Q: A glutamate sits between two prolines near the tail of the target, an SMI1/KNR4 family protein from Streptosporangiaceae. The binder is a nanobody, numbered sequentially along its chain.

Target: MIATFDDYAWFSYERFPELAEAYCFTYVRGLAPEQLVVRLGGQPEDFTPMTLEELIETRYRNSYDTAFLGATTIGDWVFIVEPNGGLGADEKIITSLSAGTRLVSHFRDVEGVEYFYWSEDGKIRFCFIADEGYAEEVPDEVMRTMQRIDADYRHLYPSDGPAFLLAEDLTGITLTPELLEGSTYLCGVIPEPR

Starting binder: QVQLVESGGGLVQAGGSLRLSCAASGRSFSRYDYGWFRQAQGKEREFVATITGGDGSTYYTNSVKGRFTISRDDATNTVYLQMNSLKPEDTAIYYCAARLSLPGWSVENEYRFDYWGQGTQVTVSS

A model of the two together, with the target as the first chain:
């Protein structure tokens, strides 16, 4: 009866103050973290395993123009966490990473605006910026989820939007606080392309 | 989706001034970084200036600092490049470019700019 948005209420300023302020979550099917790093032009041997707390602390030691991330495996997917990051909204990066597979990402900037991307086989299939609404041409694959979310959207907390539910729909992964906090992340800086 | 159209190029004497305009269409004008890049004949395209989304911070390549000013007008969705004290080596096609304002990459890297105008020619005669 109450929408599934309650399933993500744990992602809050009280429990995850840094991530709730600004984050980027990216899922790529069929990659391991080390393979992801290579595809992004990094060297896996330069990356370090970290807890979520260490990842967040390390990110805030780096400058704004540094692409720092942590990656872990969830099932058949690599899950990428960026505190105050945006690699998952970089269209050249996400189309490249989705070559031959599926990528789903969502990002919240420091102004509280939520962004969502679905990229597949090297092409962006669907995206939105929450304060502008969603695209008029909604793919059939997500139509029912978008219609269900839209029916309940007026009861959402502004920071939650439809992005967590869409990501679950497209990946089959339910992100829980235990998964987010309990994972070990392979962390490091991705070199600037060129 | 952002579309960019430059204007204001032309022929000018050395020491003169030009103002380039870049009209941006699309929603969320303030969410984007805008840059000017230029390409002289026979050379690679190079960074000129960037103005960031949100706080409007500006960045310039060294050869134009003090002579060029990038600005934007959110009411008209227009980005400007005021070029003063022009030199023959400023002769180039000038491109307006845009990207979502995201952390992680330098403001000078043209590969991070997803949307590009067609360019406007600036020619500075001696």
């Amino acid at each position: 009866m109450i929408a599934t948005f309650d399933d993500y209420a744990w992602f809050s300023y009280e429990r995850f103050p840094e991530l709730a302020e600004a984050y980027c979550f990216t899922y790529v099917r069929g990659l391991a973290p080390e393979q992801l790093v290579v595809r992004l032009g990094g060297q896996p041997e330069d990356f370090t395993p970290m807890t979520l707390e260490e990842l967040i602390e390390t990110r805030y030691r780096n400058s704004y123009d540094t692409a720092f991330l942590g990656a872990t495996t969830i099932g058949d997917w690599v899950f990428i966490v960026e505190p105050n990051g945006g690699l998952g909204a970089d269209e050249k990066i996400i189309t490249s990473l989705s070559a031959g597979t599926r990528l789903v990402s969502h990002f919240r900037d420091v102004e509280g605006v939520e962004y969502f991307y679905w990229s597949e086989d090297g092409k962006i299939r669907f995206c939105f910026i929450a304060d502008e609404g969603y695209a008029e041409e909604v793919p059939d694959e997500v139509m029912r989820t978008m219609q269900r979310i839209d029916a309940d959207y007026r009861h959402l907390y502004p920071s939650d939007g439809p992005a967590f539910l869409l990501a679950e729909d497209l990946t089959g992964i339910t992100l829980t606080p235990e998964l987010l906090e309990g994972s070990t992340y392979l962390c490091g800086v991705i070199p600037e392309p060129r | 989706q952002v579309q960019l159209v430059e204007s204001g190029g032309g022929l000018v004497q050395a020491g003169g001034s030009l103002r380039l305009s870049c009209a941006a269409s699309g929603r969320s004008f303030s969410r984007y970084d805008y840059g000017w890049f230029r390409q002289a004949q026979g050379k690679e395209r190079e960074f000129v200036a960037t103005i960031t989304g949100g706080d409007g911070s500006t960045y310039y390549t060294n050869s134009v600092k003090g002579r060029f000013t990038i600005s934007r007008d959110d009411a008209t969705n227009t980005v400007y490049l005021q070029m003063n004290s022009l030199k023959p080596e400023d002769t180039a096609i000038y491109y307006c470019a845009a990207r979502l304002s995201l952390p992680g990459w330098s403001v000078e890297n043209e590969y991070r700019f997803d949307y590009w105008g067609q360019g406007t020619q600036v020619t500075v005669s001696s």

How do they meet?

A: That glutamate, target E192, hydrogen-bonds to S106 and N109 in the binder's CDR3, while CDR1 faces an acidic patch. All structures and outcomes here are computed predictions, not laboratory measurements. Each trial substitutes binder residues in the incumbent, the best design so far.

Q: The first trial combines L100F, Y111V and F113K in CDR3. L100 rests against target Y115, and the backbones of Y111 and F113 hydrogen-bond to target K92. What happens?

A: The combination is predicted to be severely damaging. No reliable pose emerges. A new lysine near target K92 might be repelled, but the three effects cannot be separated.

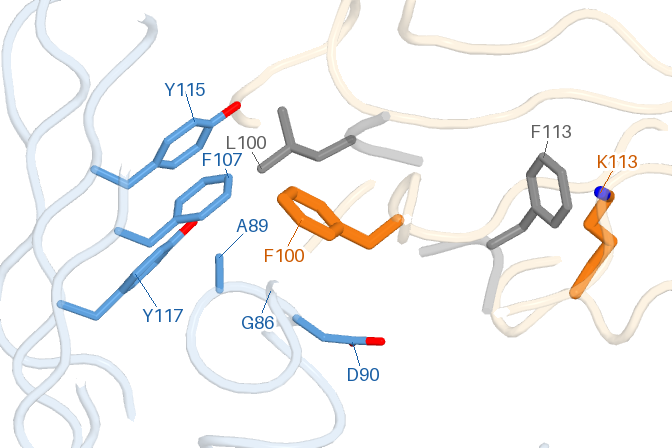
L100F and F113K near target D90, F107 and Y115, with old side chains gray, new ones orange and target residues blue. In every panel, a dashed line is a polar contact in that particular model; the text follows the consensus of the predictions, so the two can differ.

Q: What about P103G, where the CDR3 proline lies against target Y64, N84 and G85?

A: It is predicted to be tolerated, with essentially no change, so the incumbent stays. The glycine makes a backbone hydrogen bond with target G86, and binder S30 gains one to target E111. Binder S106 loses its side-chain bond to target E192, and binder F113 its bond to target K92. Gains and losses seem to cancel.

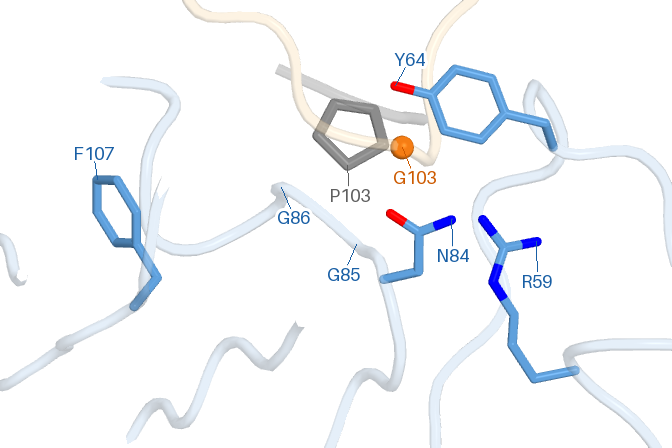
P103G with target Y64, N84, G85 and G86.

Q: Next come G54F, S101P and G104D. G54 in CDR2 grazes target E111, S101 has no steady partner, and G104 bonds backbone to backbone with target Y64.

A: Heavy damage is predicted, and the binder's placement becomes uncertain. Proline could distort CDR3, or aspartate could be unwelcome near target D65, but neither is tested alone.

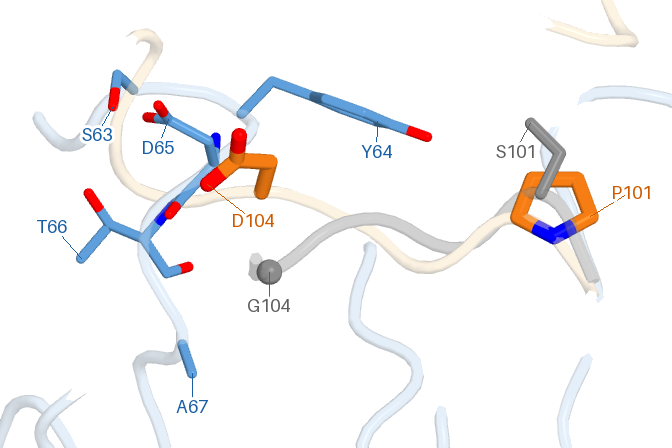
G104D and S101P, overlaid on the earlier pose, with target Y64 and D65.

Q: And S101Y alone, at that CDR3 position without a steady contact?

A: This is predicted to be damaging. The tyrosine only brushes target Y115, while binder S28 and S106 each lose a hydrogen bond and binder D114 loses its salt bridge to target K92. The ring probably shifts the loop and offers little in return.

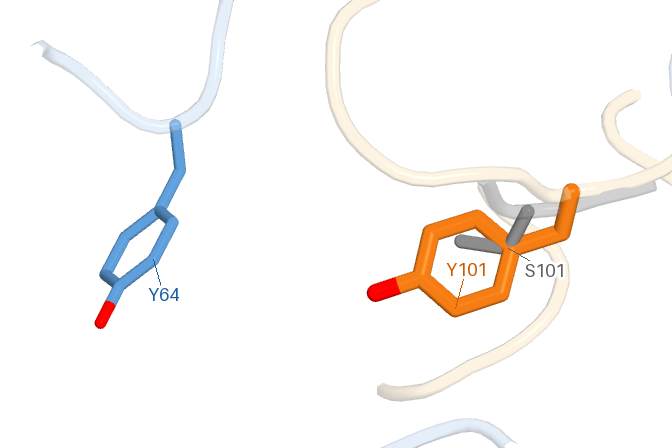
S101Y with target Y64.

Q: R31 in CDR1 forms salt bridges with target D109, E111 and D131 and leans on target V113. How does R31G fare?

A: The substitution is predicted to be very damaging. No dependable complex remains. Glycine leaves three clustered carboxylates without their positive partner, which suggests that this arginine anchors CDR1.

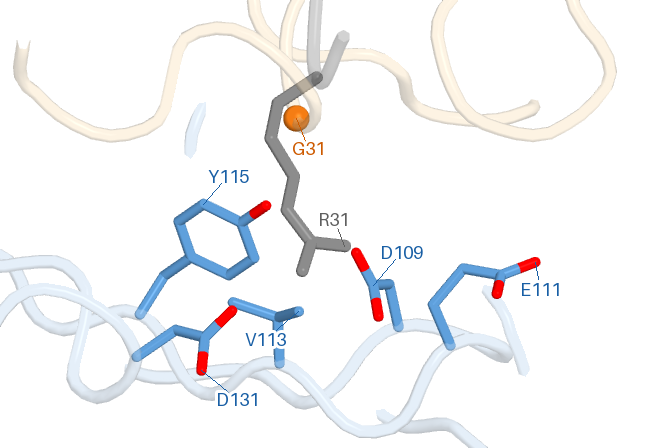
R31G with target D109, E111, V113 and D131.

Q: Consider W105R, Y111E and D114W in CDR3. W105 nestles against target A67, I190, E192 and P193. Y111 bonds to target K92 through its backbone, and D114 forms a salt bridge with that lysine while lying near target D90 and E91.

A: Together they are predicted to be strongly damaging. The pose is unresolved. Arginine may be a poor replacement for a broad ring on a largely nonpolar surface, although the other substitutions could contribute.

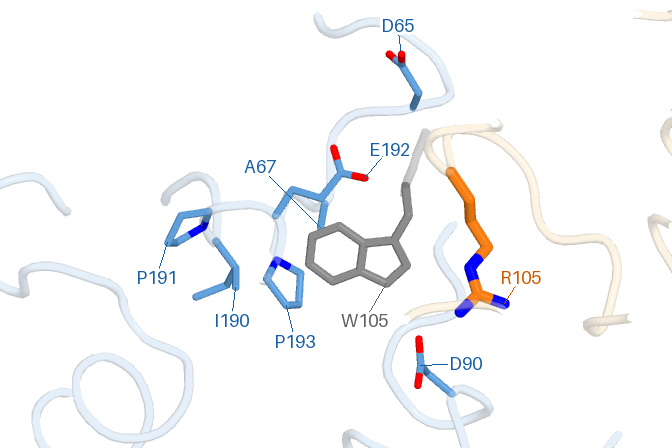
W105R, overlaid on the earlier pose, with target A67, I190, E192 and P193.

Q: Another trial joins P103I, G104W and Y111E. The old residues provide, respectively, packing on target Y64, N84 and G85, a backbone bond to target Y64, and one to target K92.

A: This set is predicted to be badly damaging. Without a trustworthy pose, contacts cannot explain why. Two adjacent residues grow and a negative charge faces an acidic target, so several causes are possible.

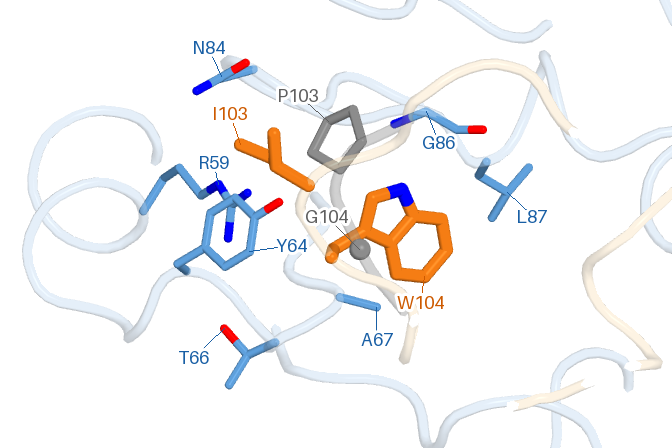
G104W and P103I with target Y64, T66, A67 and N84.

Q: What of L102V, G104R and N109R? In CDR3, L102 touches target A89 and F107, G104 bonds to target Y64, and N109 bonds to target E192 and the backbone of P193.

A: The prediction is again severe damage, with no settled pose. Adding positive charge is evidently not enough here. Arginine may be too long to reproduce the asparagine's bonds, though blame cannot be assigned.

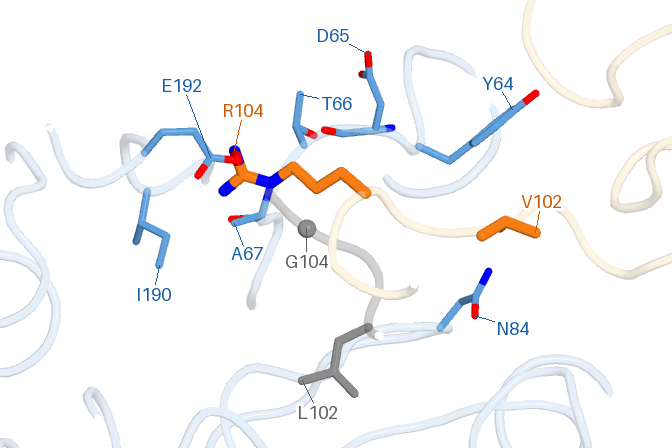
G104R and L102V with target Y64, D65, T66 and A67.

Q: Now take S28I, R31D and L100F. S28 in CDR1 hydrogen-bonds to target E132, R31 pairs with the three carboxylates, and L100 touches target Y115.

A: These are predicted to be highly damaging. No credible pose is found. Aspartate would put a negative charge among like charges, a plausible cause given R31G, but the other two substitutions may also matter.

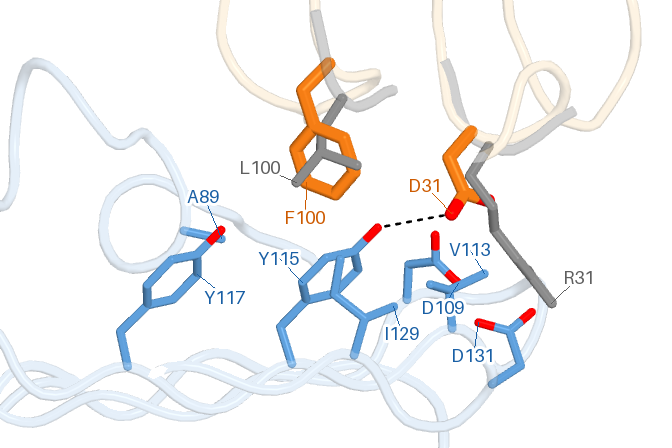
R31D and L100F with target D109, V113, Y115 and D131.

Q: How about D33N, L100H and L102F? D33 in CDR1 has no steady partner, L100 meets target Y115, and L102 meets target A89 and F107.

A: The trio is predicted to be damaging, though less than the previous one. Its pose is also uncertain. Rings may fit poorly where the leucines sat, but that is only an inference.

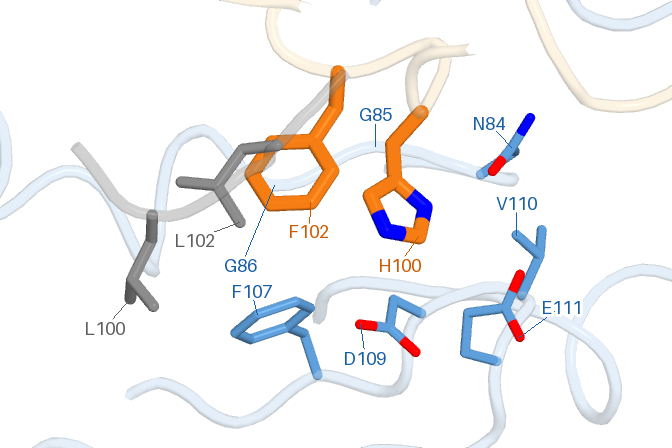
L102F and L100H with target N84, G85, G86 and F107.

Q: What does G104W do alone, replacing the glycine whose backbone bonds to target Y64?

A: It is predicted to be advantageous and becomes the incumbent. The tryptophan spreads over target D65, T66, A67, G85 and G86, and binder S28 gains a hydrogen bond to target D131. Small target residues probably leave room for the ring, whose packing outweighs the lost backbone bonds to target Y64 and K92. The earlier damage with G104W therefore seems to depend on P103I, Y111E or both.

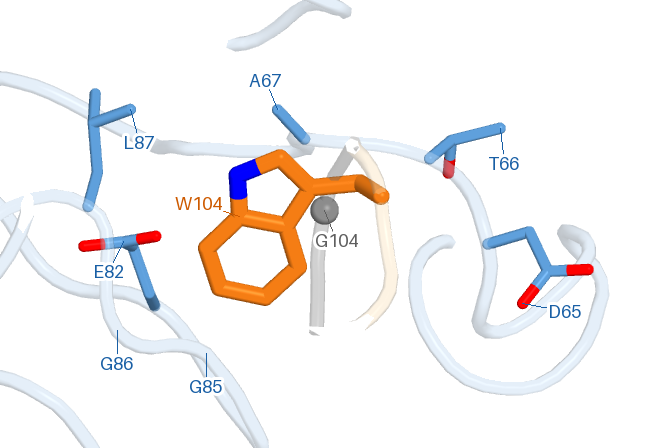
G104W with target D65, T66, A67, G85 and G86.

Q: With W104 in place, what about S106Y? This CDR3 serine bonds to target E192 through both backbone and side chain.

A: Serious damage is predicted, and no convincing pose survives. The P103G variant loses the serine's side-chain bond at no net cost, so tyrosine's bulk may be the larger problem.

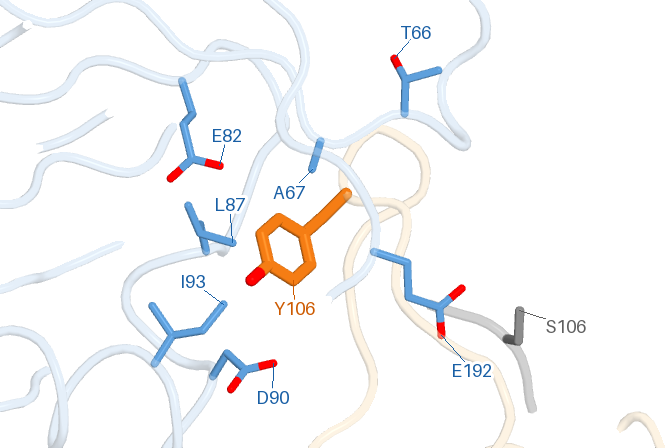
S106Y, overlaid on the earlier pose, with target A67, D90 and E192.

Q: Next are L100I, P103G and D114S. In the incumbent, L100 contacts target F107 and Y115, and P103 skims target Y64 and D65. D114 forms its salt bridge with target K92, close to target D90 and E91.

A: The combination is predicted to be advantageous, and all three substitutions enter the incumbent. I100 contacts target E91 and Y115, G103 grazes target D65, and S114 hydrogen-bonds to the backbone of target K92. Binder Y32 gains a bond to target E91 and binder Y111 regains its bond to target K92, while binder R112 loses a salt bridge to target D90. Removing a negative charge beside two carboxylates may help, but no single substitution can be credited.

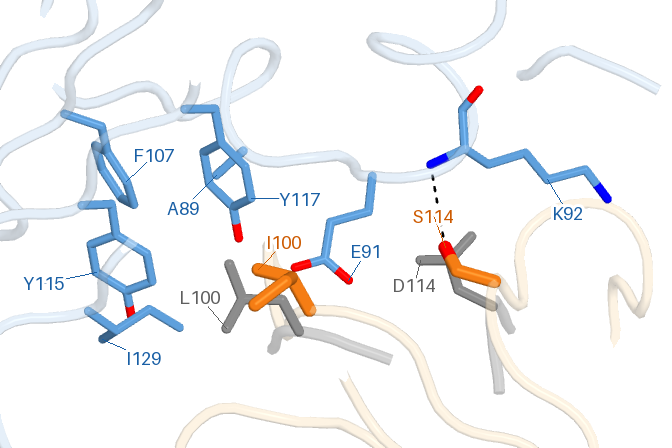
L100I and D114S with target E91, K92, F107 and Y115.

Q: R31 still forms salt bridges with target D109, E111 and D131. What happens with R31K?

A: Despite keeping the charge, it is predicted to be severely damaging. The binder has no reliable pose. Arginine's flat guanidinium can hydrogen-bond to several carboxylates at once, an arrangement that lysine's single amino group probably cannot match.

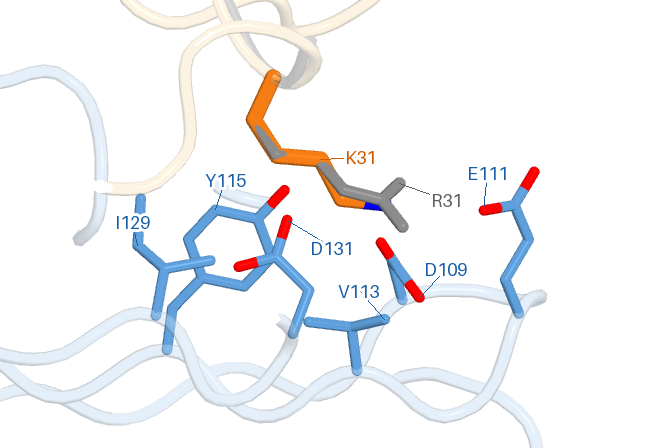
R31K, overlaid on the earlier pose, with target D109, E111 and D131.

Q: And W104G, where the tryptophan now covers target D65, T66, A67, G85, G86 and L87?

A: The reversal is predicted to be very damaging. Glycine makes backbone bonds with target Y64 and A67, but binder S28 loses target I129 and D131, and framework residue Q1 loses target I124. Those backbone bonds apparently cannot replace the ring's packing, which supports the result of G104W alone.

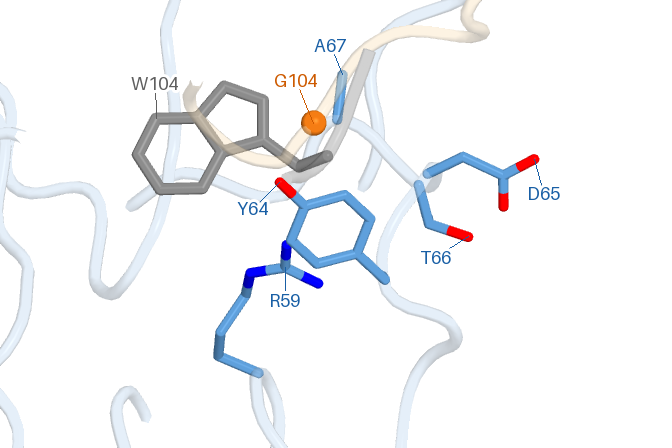
W104G, with the old binder overlaid on the new pose, and target Y64, D65, T66 and A67.

Q: Which design is best overall?

A: The incumbent carrying L100I, P103G, G104W and D114S. It is predicted to be far better than the start, with a confidently modelled interface.

Final binder: QVQLVESGGGLVQAGGSLRLSCAASGRSFSRYDYGWFRQAQGKEREFVATITGGDGSTYYTNSVKGRFTISRDDATNTVYLQMNSLKPEDTAIYYCAARISLGWWSVENEYRFSYWGQGTQVTVSS

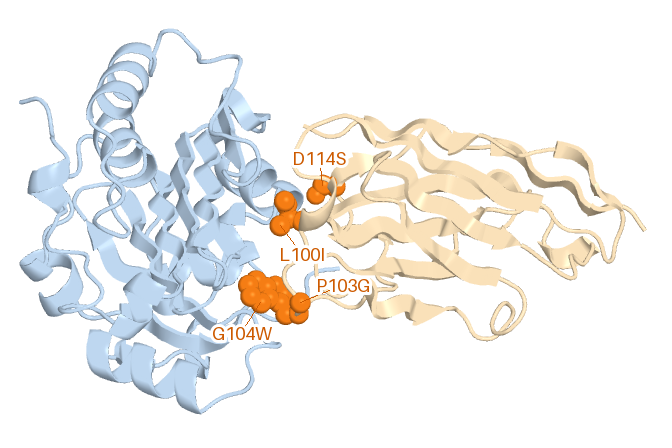
The whole final complex, with the target pale blue, the binder pale orange and side chains that differ from the start as orange spheres.

Q: What does this target want from a binder?

A: The predictions favor arginine at binder position 31, facing target D109, E111 and D131, and tryptophan at 104, covering the target's 65–67 and 85–87 stretches. They also favor a small serine at 106 beside target E192. These positions have the clearest support, from single substitutions.

The modelled interface also uses binder W105 against target A67, L87, I93 and P193, binder N109 at target E192, and binder S28 at target D131 and E132. Aliphatic side chains at binder 100 and 102 and a neutral serine at 114 suit the best design, though their evidence comes only from combinations. Binder 103 accepts proline or glycine.

The predictions argue against glycine or lysine at binder 31, tyrosine at 101 or 106, and a return to glycine at 104. More tentatively, they discourage rings at 100 and new negative charges facing this acidic surface.